Designing a minibinder for a NADAR domain protein

The target is a NADAR domain-containing protein, possibly one domain of a longer chain.

Target sequence: MSDYVFFWGHTGDGKSLGKEVFSQWFPASFQADGRIFSTTEQWMMFQKAVLFKDNHTASLILREPDPKKIKALGRKVKNFDEKTWDKYKYAIVLKGNYLKFTQNRKLLQVLLSYEGKTFVEASPYDKVWGIGLRATDKRALTETTWQGENLLGKALTKIANDLKDMY

The site is largely helical, covering target residues between D86 and L108 and between K158 and Y167, with Q31 to G34 alongside. The binder has 79 residues and begins without a reliable docked position.

Starting binder: DEDDEEEIDRLITLAMFEAVARAVANSKSSPESIRFGLKLLRVAMRLFRKYAGKNPSPFDDVDKLMKKADQKDAKRVKQ

In silico complex, binder last:
Amino acid sequence: MSDYVFFWGHTGDGKSLGKEVFSQWFPASFQADGRIFSTTEQWMMFQKAVLFKDNHTASLILREPDPKKIKALGRKVKNFDEKTWDKYKYAIVLKGNYLKFTQNRKLLQVLLSYEGKTFVEASPYDKVWGIGLRATDKRALTETTWQGENLLGKALTKIANDLKDMY
Amino acid sequence: DEDDEEEIDRLITLAMFEAVARAVANSKSSPESIRFGLKLLRVAMRLFRKYAGKNPSPFDDVDKLMKKADQKDAKRVKQ
């Protein structure tokens, strides 16, 4: 039996909540530090801009509702240093997803419905947050053949494990 | 680097306390919302103990508070 929950994409069927809720682009309002964020992508890119002291880009990100444009703004963050970002990026995304799921009970219910599973972002393009493979690739079935770090999947798995007794 | 990993784990634990505090701080909380917030607090305190040390903690009384809240919830359902 598969112990994995493969997810990729933020678009659902519009009727019931499914795996789309795990995407950094899925609309889910949450509060942090006196601010309201609409997606964890907005959170991550805002924190990246703050980390590198790019207050102008941080301000633009807060006013931008479109996660595609937010991602583009994140690529323009001034004074970017890959070593520094690599040190903090997991904790930033983990915190954003804790806030998202603890402030949105229906989303938390979806997360916890996969109790005991390992979350895996089956993105063929993202080798940091995902595994760099589609869910249909045979190499996705074994962690040692993954082509990415699955950091978003690791964050979701940790949150689900930490909160499993909330039902 | 283990020192970096411990620092990141500590920061994650502190971020969890912030998340719990915000979930509990809603002044219009129903009894269900208060119980949810107390469960979050219990989880945050358990994770804090895991990363801050292995010694017994003054947070052990949170388990008693959670049991009392669960008993109130069961009594309300019976009525």

Nothing here was measured; all structures and effects on binding are computed. Each variant makes substitutions in the template, the best binder so far, and is compared with it.

Q: Should E18T, in the binder's first helix, be avoided?

A: Not necessarily; it is predicted to be about neutral. Neither the glutamate nor the threonine version docks convincingly, so there are no contacts to interpret. The template stays.

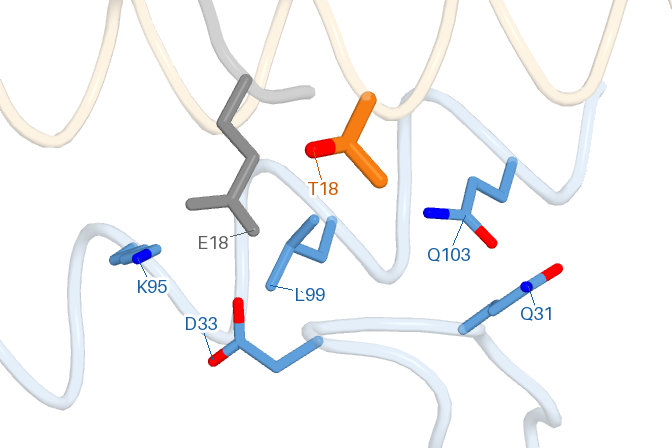
E18T near target Q31, D33, K95, L99 and Q103, with the old side chain gray, the new one orange and target residues blue, as in all close-ups. In every panel, a dashed line is a polar contact in that particular model; the description keeps to bonds found in a majority of the models.

Q: Does E18R hurt or help binding?

A: It is predicted to hurt. Arginine reverses the charge, but with the binder's placement still uncertain, no contact can be blamed. E18 remains.

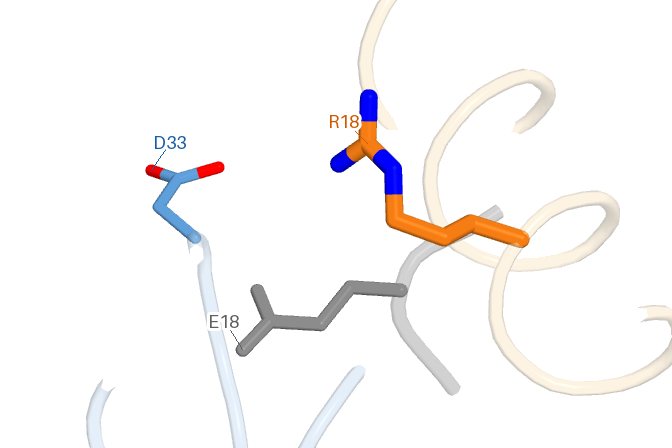
E18R near target D33, with the old binder superimposed on the new pose.

Q: Weaker or stronger: the binder with D4F+K39L?

A: Weaker, by prediction. Charged residues in the first and second helices become hydrophobic, and the binder still finds no dependable position. The cause is unclear, and neither substitution is kept.

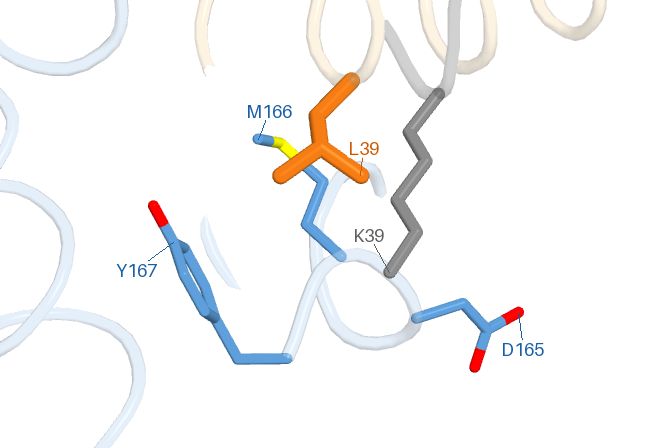
K39L near target D165, M166 and Y167.

Q: Does I8T reduce binding?

A: No, predicted binding roughly holds. This first-helix side chain becomes smaller and more polar, but docking remains unresolved and the template keeps isoleucine.

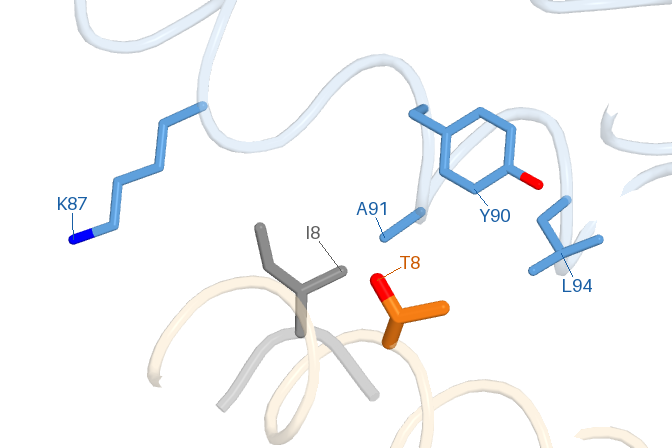
I8T near target K87, Y90, A91 and L94.

Q: What is the expected affinity change for A19S+L47K?

A: An increase, and the binder now docks in a defined way. Its S19, in the first helix, rests against the target's T102 and hydrogen-bonds to it. Its K47, in the second, forms a salt bridge with the target's D162, despite lying near the like-charged K158. Either polar pairing could help fix the orientation, since the substitutions are not tested separately. This becomes the template.

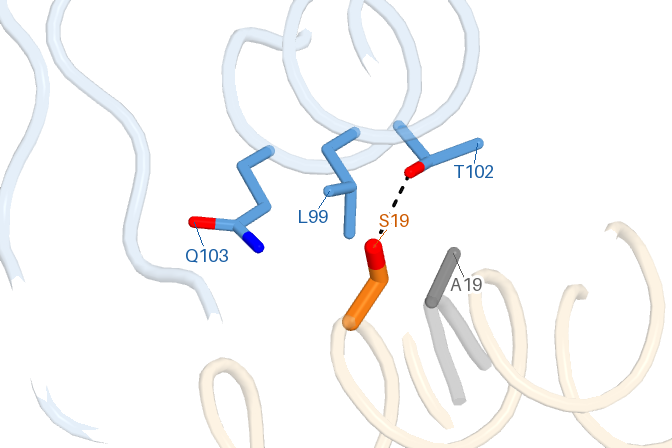
A19S near target L99, T102 and Q103.

Q: Which word fits the binding of R22S+L40M, stronger or weaker?

A: Weaker, in the model, and the docking becomes uncertain again. In the template, first-helix R22 hydrogen-bonds to the target's Q31 and lies against Q31 and Q103, while second-helix L40 touches its T102 and M166. Serine may be too short, or flexible methionine may fit less well than leucine. Both are discarded.

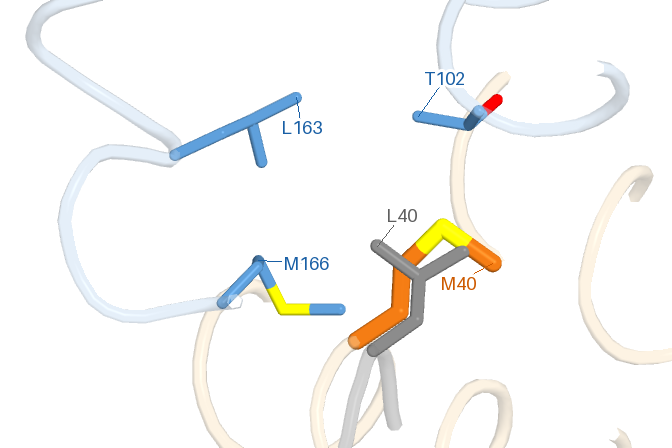
L40M near target T102, L163 and M166.

Q: Should L11Y be avoided?

A: No, it boosts predicted binding. Leucine at this first-helix position only grazes the target's A91, whereas tyrosine settles against both A91 and K95. The larger ring probably fills a gap, and lysine's hydrocarbon stalk makes a good surface for it. Y11 joins the template.

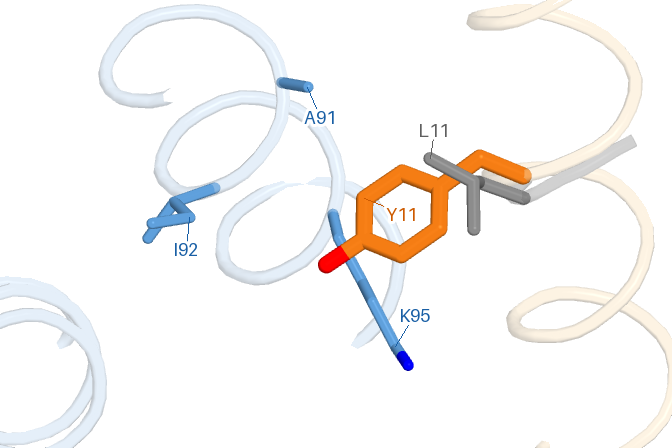
L11Y near target A91, I92 and K95.

Q: Does E7I+F36Y hurt or help binding?

A: It is predicted to help. In the first helix, E7 has no lasting partner, but I7 nestles against the target's K87 and Y88. In the second, Y36 keeps phenylalanine's contacts with the target's T102, R105, L108 and M166, loses Y167, and adds a hydrogen bond to the T102 backbone.

Elsewhere, the binder's E2 backbone hydrogen-bonds to the target's K87, its D4 forms a salt bridge with that lysine, and its Y11 reaches the target's I92. Binder residues D9, A15 and E18 lose links to target K158, K95 and D33, respectively. The credit cannot be divided, and both substitutions are carried forward.

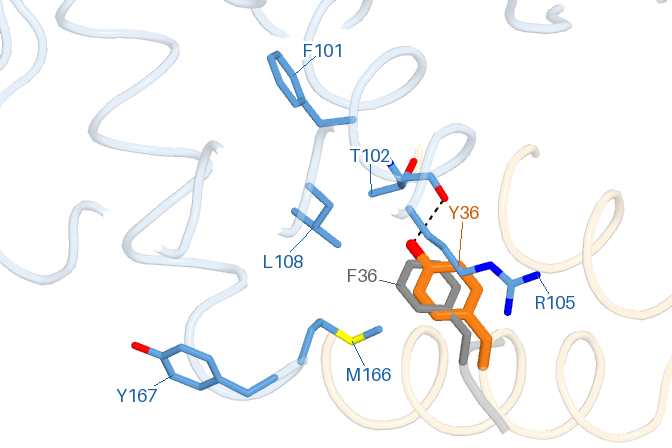
F36Y near target F101, T102, R105, L108, M166 and Y167.

Q: Weaker or stronger: the binder with S33D?

A: Stronger, as modelled. Serine in the second helix just brushes the target's R105, while aspartate forms a salt bridge with it. Supplying the opposite charge is the likely benefit, and the template adopts it.

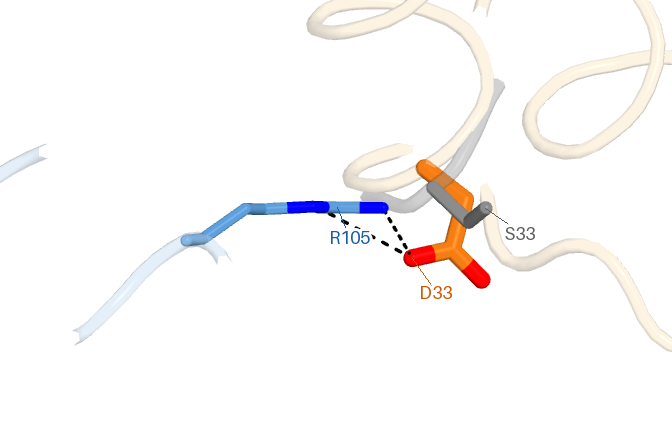
S33D near target R105.

Q: Does E18T reduce binding in the current template?

A: Yes, predicted binding falls sharply. The binder's E18 lies against the target's A32 and L99, although close to the target's negatively charged D33. Threonine only skims the target's Q31, L99 and Q103. The binder's E2, D4 and I7 also release the target's K87, while its D9 gains target K158 and its I12 and A15 gain K95.

Glutamate's reach seems to matter more than the nearby repulsion. The earlier neutral result may reflect a binder with no settled interface to lose. E18 stays.

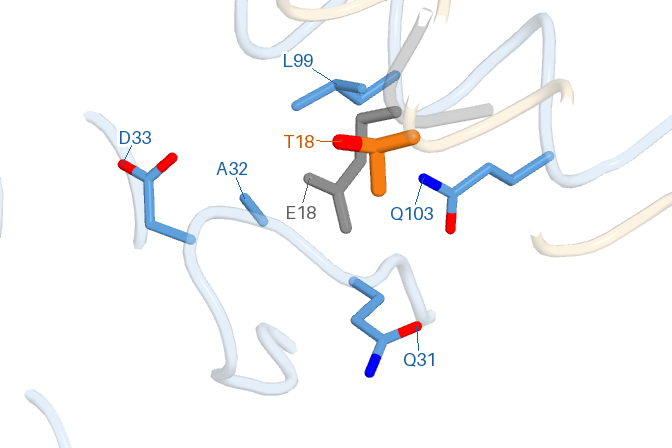
E18T near target Q31, A32, D33, L99 and Q103.

Q: What is the expected affinity change for V43I+K75E?

A: None to speak of. Second-helix V43 lightly touches the target's D162, L163 and M166, and isoleucine sits more firmly on the latter two. Position 75, in the third helix, stays off the target with either charge. The closer packing brings no evident net gain, so the template is unchanged.

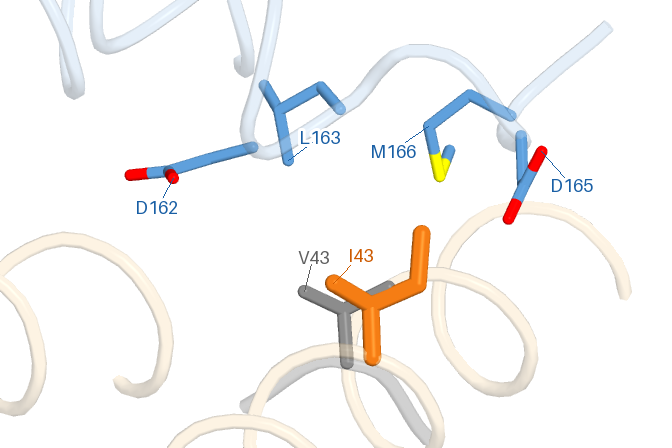
V43I near target D162, L163, D165 and M166.

Q: Which word fits the binding of D4G, stronger or weaker?

A: Much weaker, by prediction. Glycine gives up the salt bridge with the target's K87 and makes no lasting contact. Hydrogen bonds from the binder's E2 backbone to target K87 and from its S19 to target Q103 also vanish. Beyond removing a charge, flexible glycine may loosen the start of the first helix. It is not kept.

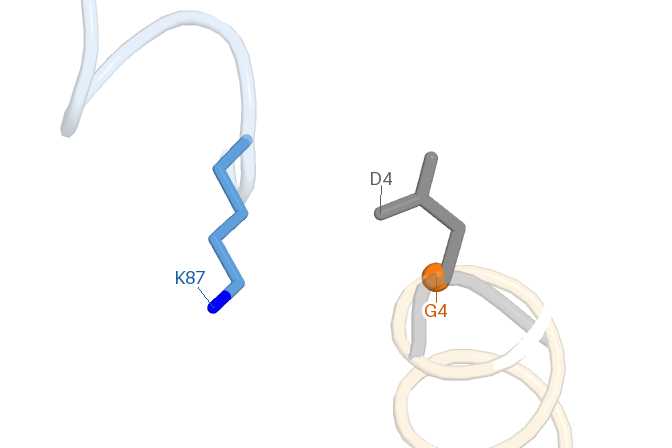
D4G near target K87.

Q: Should A15I+K39M be avoided?

A: Yes, predicted binding drops steeply. First-helix I15 adds the target's K95 to alanine's contact with L99, and second-helix M39 adds the target's Y167 to lysine's contact with M166. Yet the binder's E2, D4 and I7 all lose the target's K87. Its E18 gains a bond to the target's D33 backbone, and its D9 pairs with target K158 but nears the like-charged D162.

Extra bulk at 15 may pry the helix's start away, though K39M could also be responsible. The template stands.

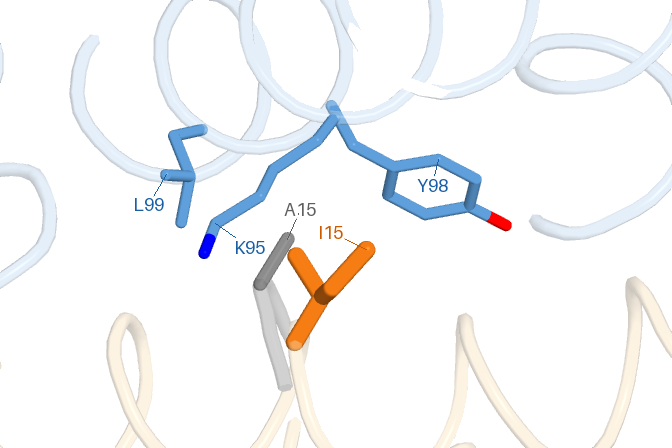
A15I near target K95, Y98 and L99.

Q: Does I12M+R22K+L40D hurt or help binding?

A: It is predicted to hurt badly, and the binder shifts on the target. First-helix M12 keeps isoleucine's contacts with the target's L94 and Y98. K22 trades arginine's hydrogen bond and packing at the target's Q31 for contact with Q103. D40 only grazes the target's Y98 and M166, where leucine sat against T102 and M166.

The binder's E2 and D4 lose target K87 and its S19 loses Q103, while its Y11 gains target Y88 and its E18 the D33 backbone. Putting a charge in a largely nonpolar spot makes L40D a plausible but unproven culprit. None of these is kept.

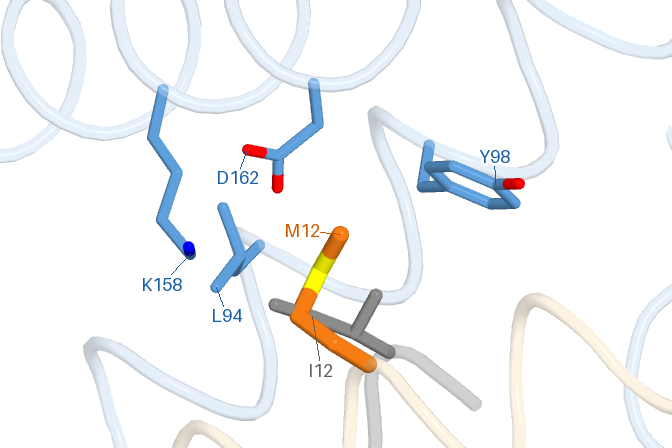
I12M near target L94, Y98, K158 and D162.

Q: Weaker or stronger: the binder with D4R+R22Y+V62Y?

A: Stronger, in the model. R4 gives up the salt bridge and only brushes the target's D86 and K87, so that bridge is evidently dispensable here. Y22 loses arginine's hydrogen bond but lies against both the target's Q31 and Q103. Third-helix position 62 has no persistent target contact before or after.

The binder's Y11 gains target Y88, its A15 gains K95 and its E18 bonds to the D33 backbone, while its S19 loses Q103. The broad ring at 22 may explain the improvement, but it is never tested alone. All three enter the template.

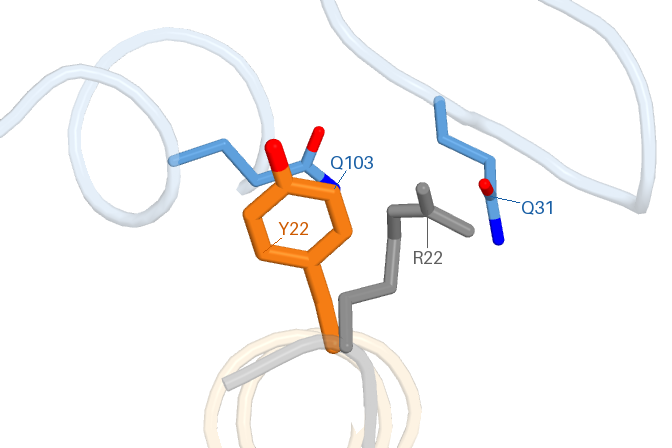
R22Y near target Q31 and Q103.

This variant is the best overall, with a confidently modelled interface and far better predicted binding than the start. It carries D4R+E7I+L11Y+A19S+R22Y+S33D+F36Y+L47K+V62Y.

Final binder: DEDREEIIDRYITLAMFESVAYAVANSKSSPEDIRYGLKLLRVAMRKFRKYAGKNPSPFDDYDKLMKKADQKDAKRVKQ

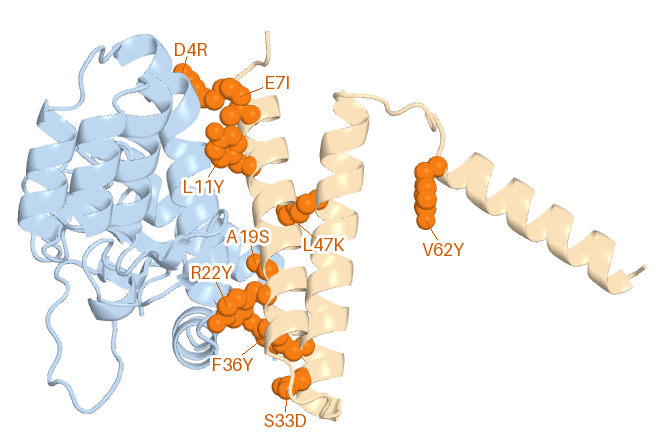
The final complex, with the target pale blue, the binder pale orange and side chains that differ from the start as orange spheres.

The predictions favor a binder that presents two helices. The first lays nonpolar and aromatic side chains (I7, I8, Y11, I12, A15 and M16) along the target from K87 to L99. It continues with a long E18 against the target's A32 and L99, a small hydroxyl at 19 for the target's T102, and a ring at 22 across its Q31 and Q103.

On the second helix, they favor an acid at 33 for the target's R105 and a tyrosine at 36 that bonds to the T102 backbone. Binder residues K39, L40 and V43 cover the target's M166 and L163, and positive R46 and K47 pair with its D162.

The predictions argue against glycine at binder position 4, threonine at 18 once docked, and changes that release the binder's N-terminal end from the target's K87. Less certainly, because these came in combinations, they disfavor bulk at 15, serine or lysine at 22, a hydrophobic replacement for K39, and methionine or aspartate at 40.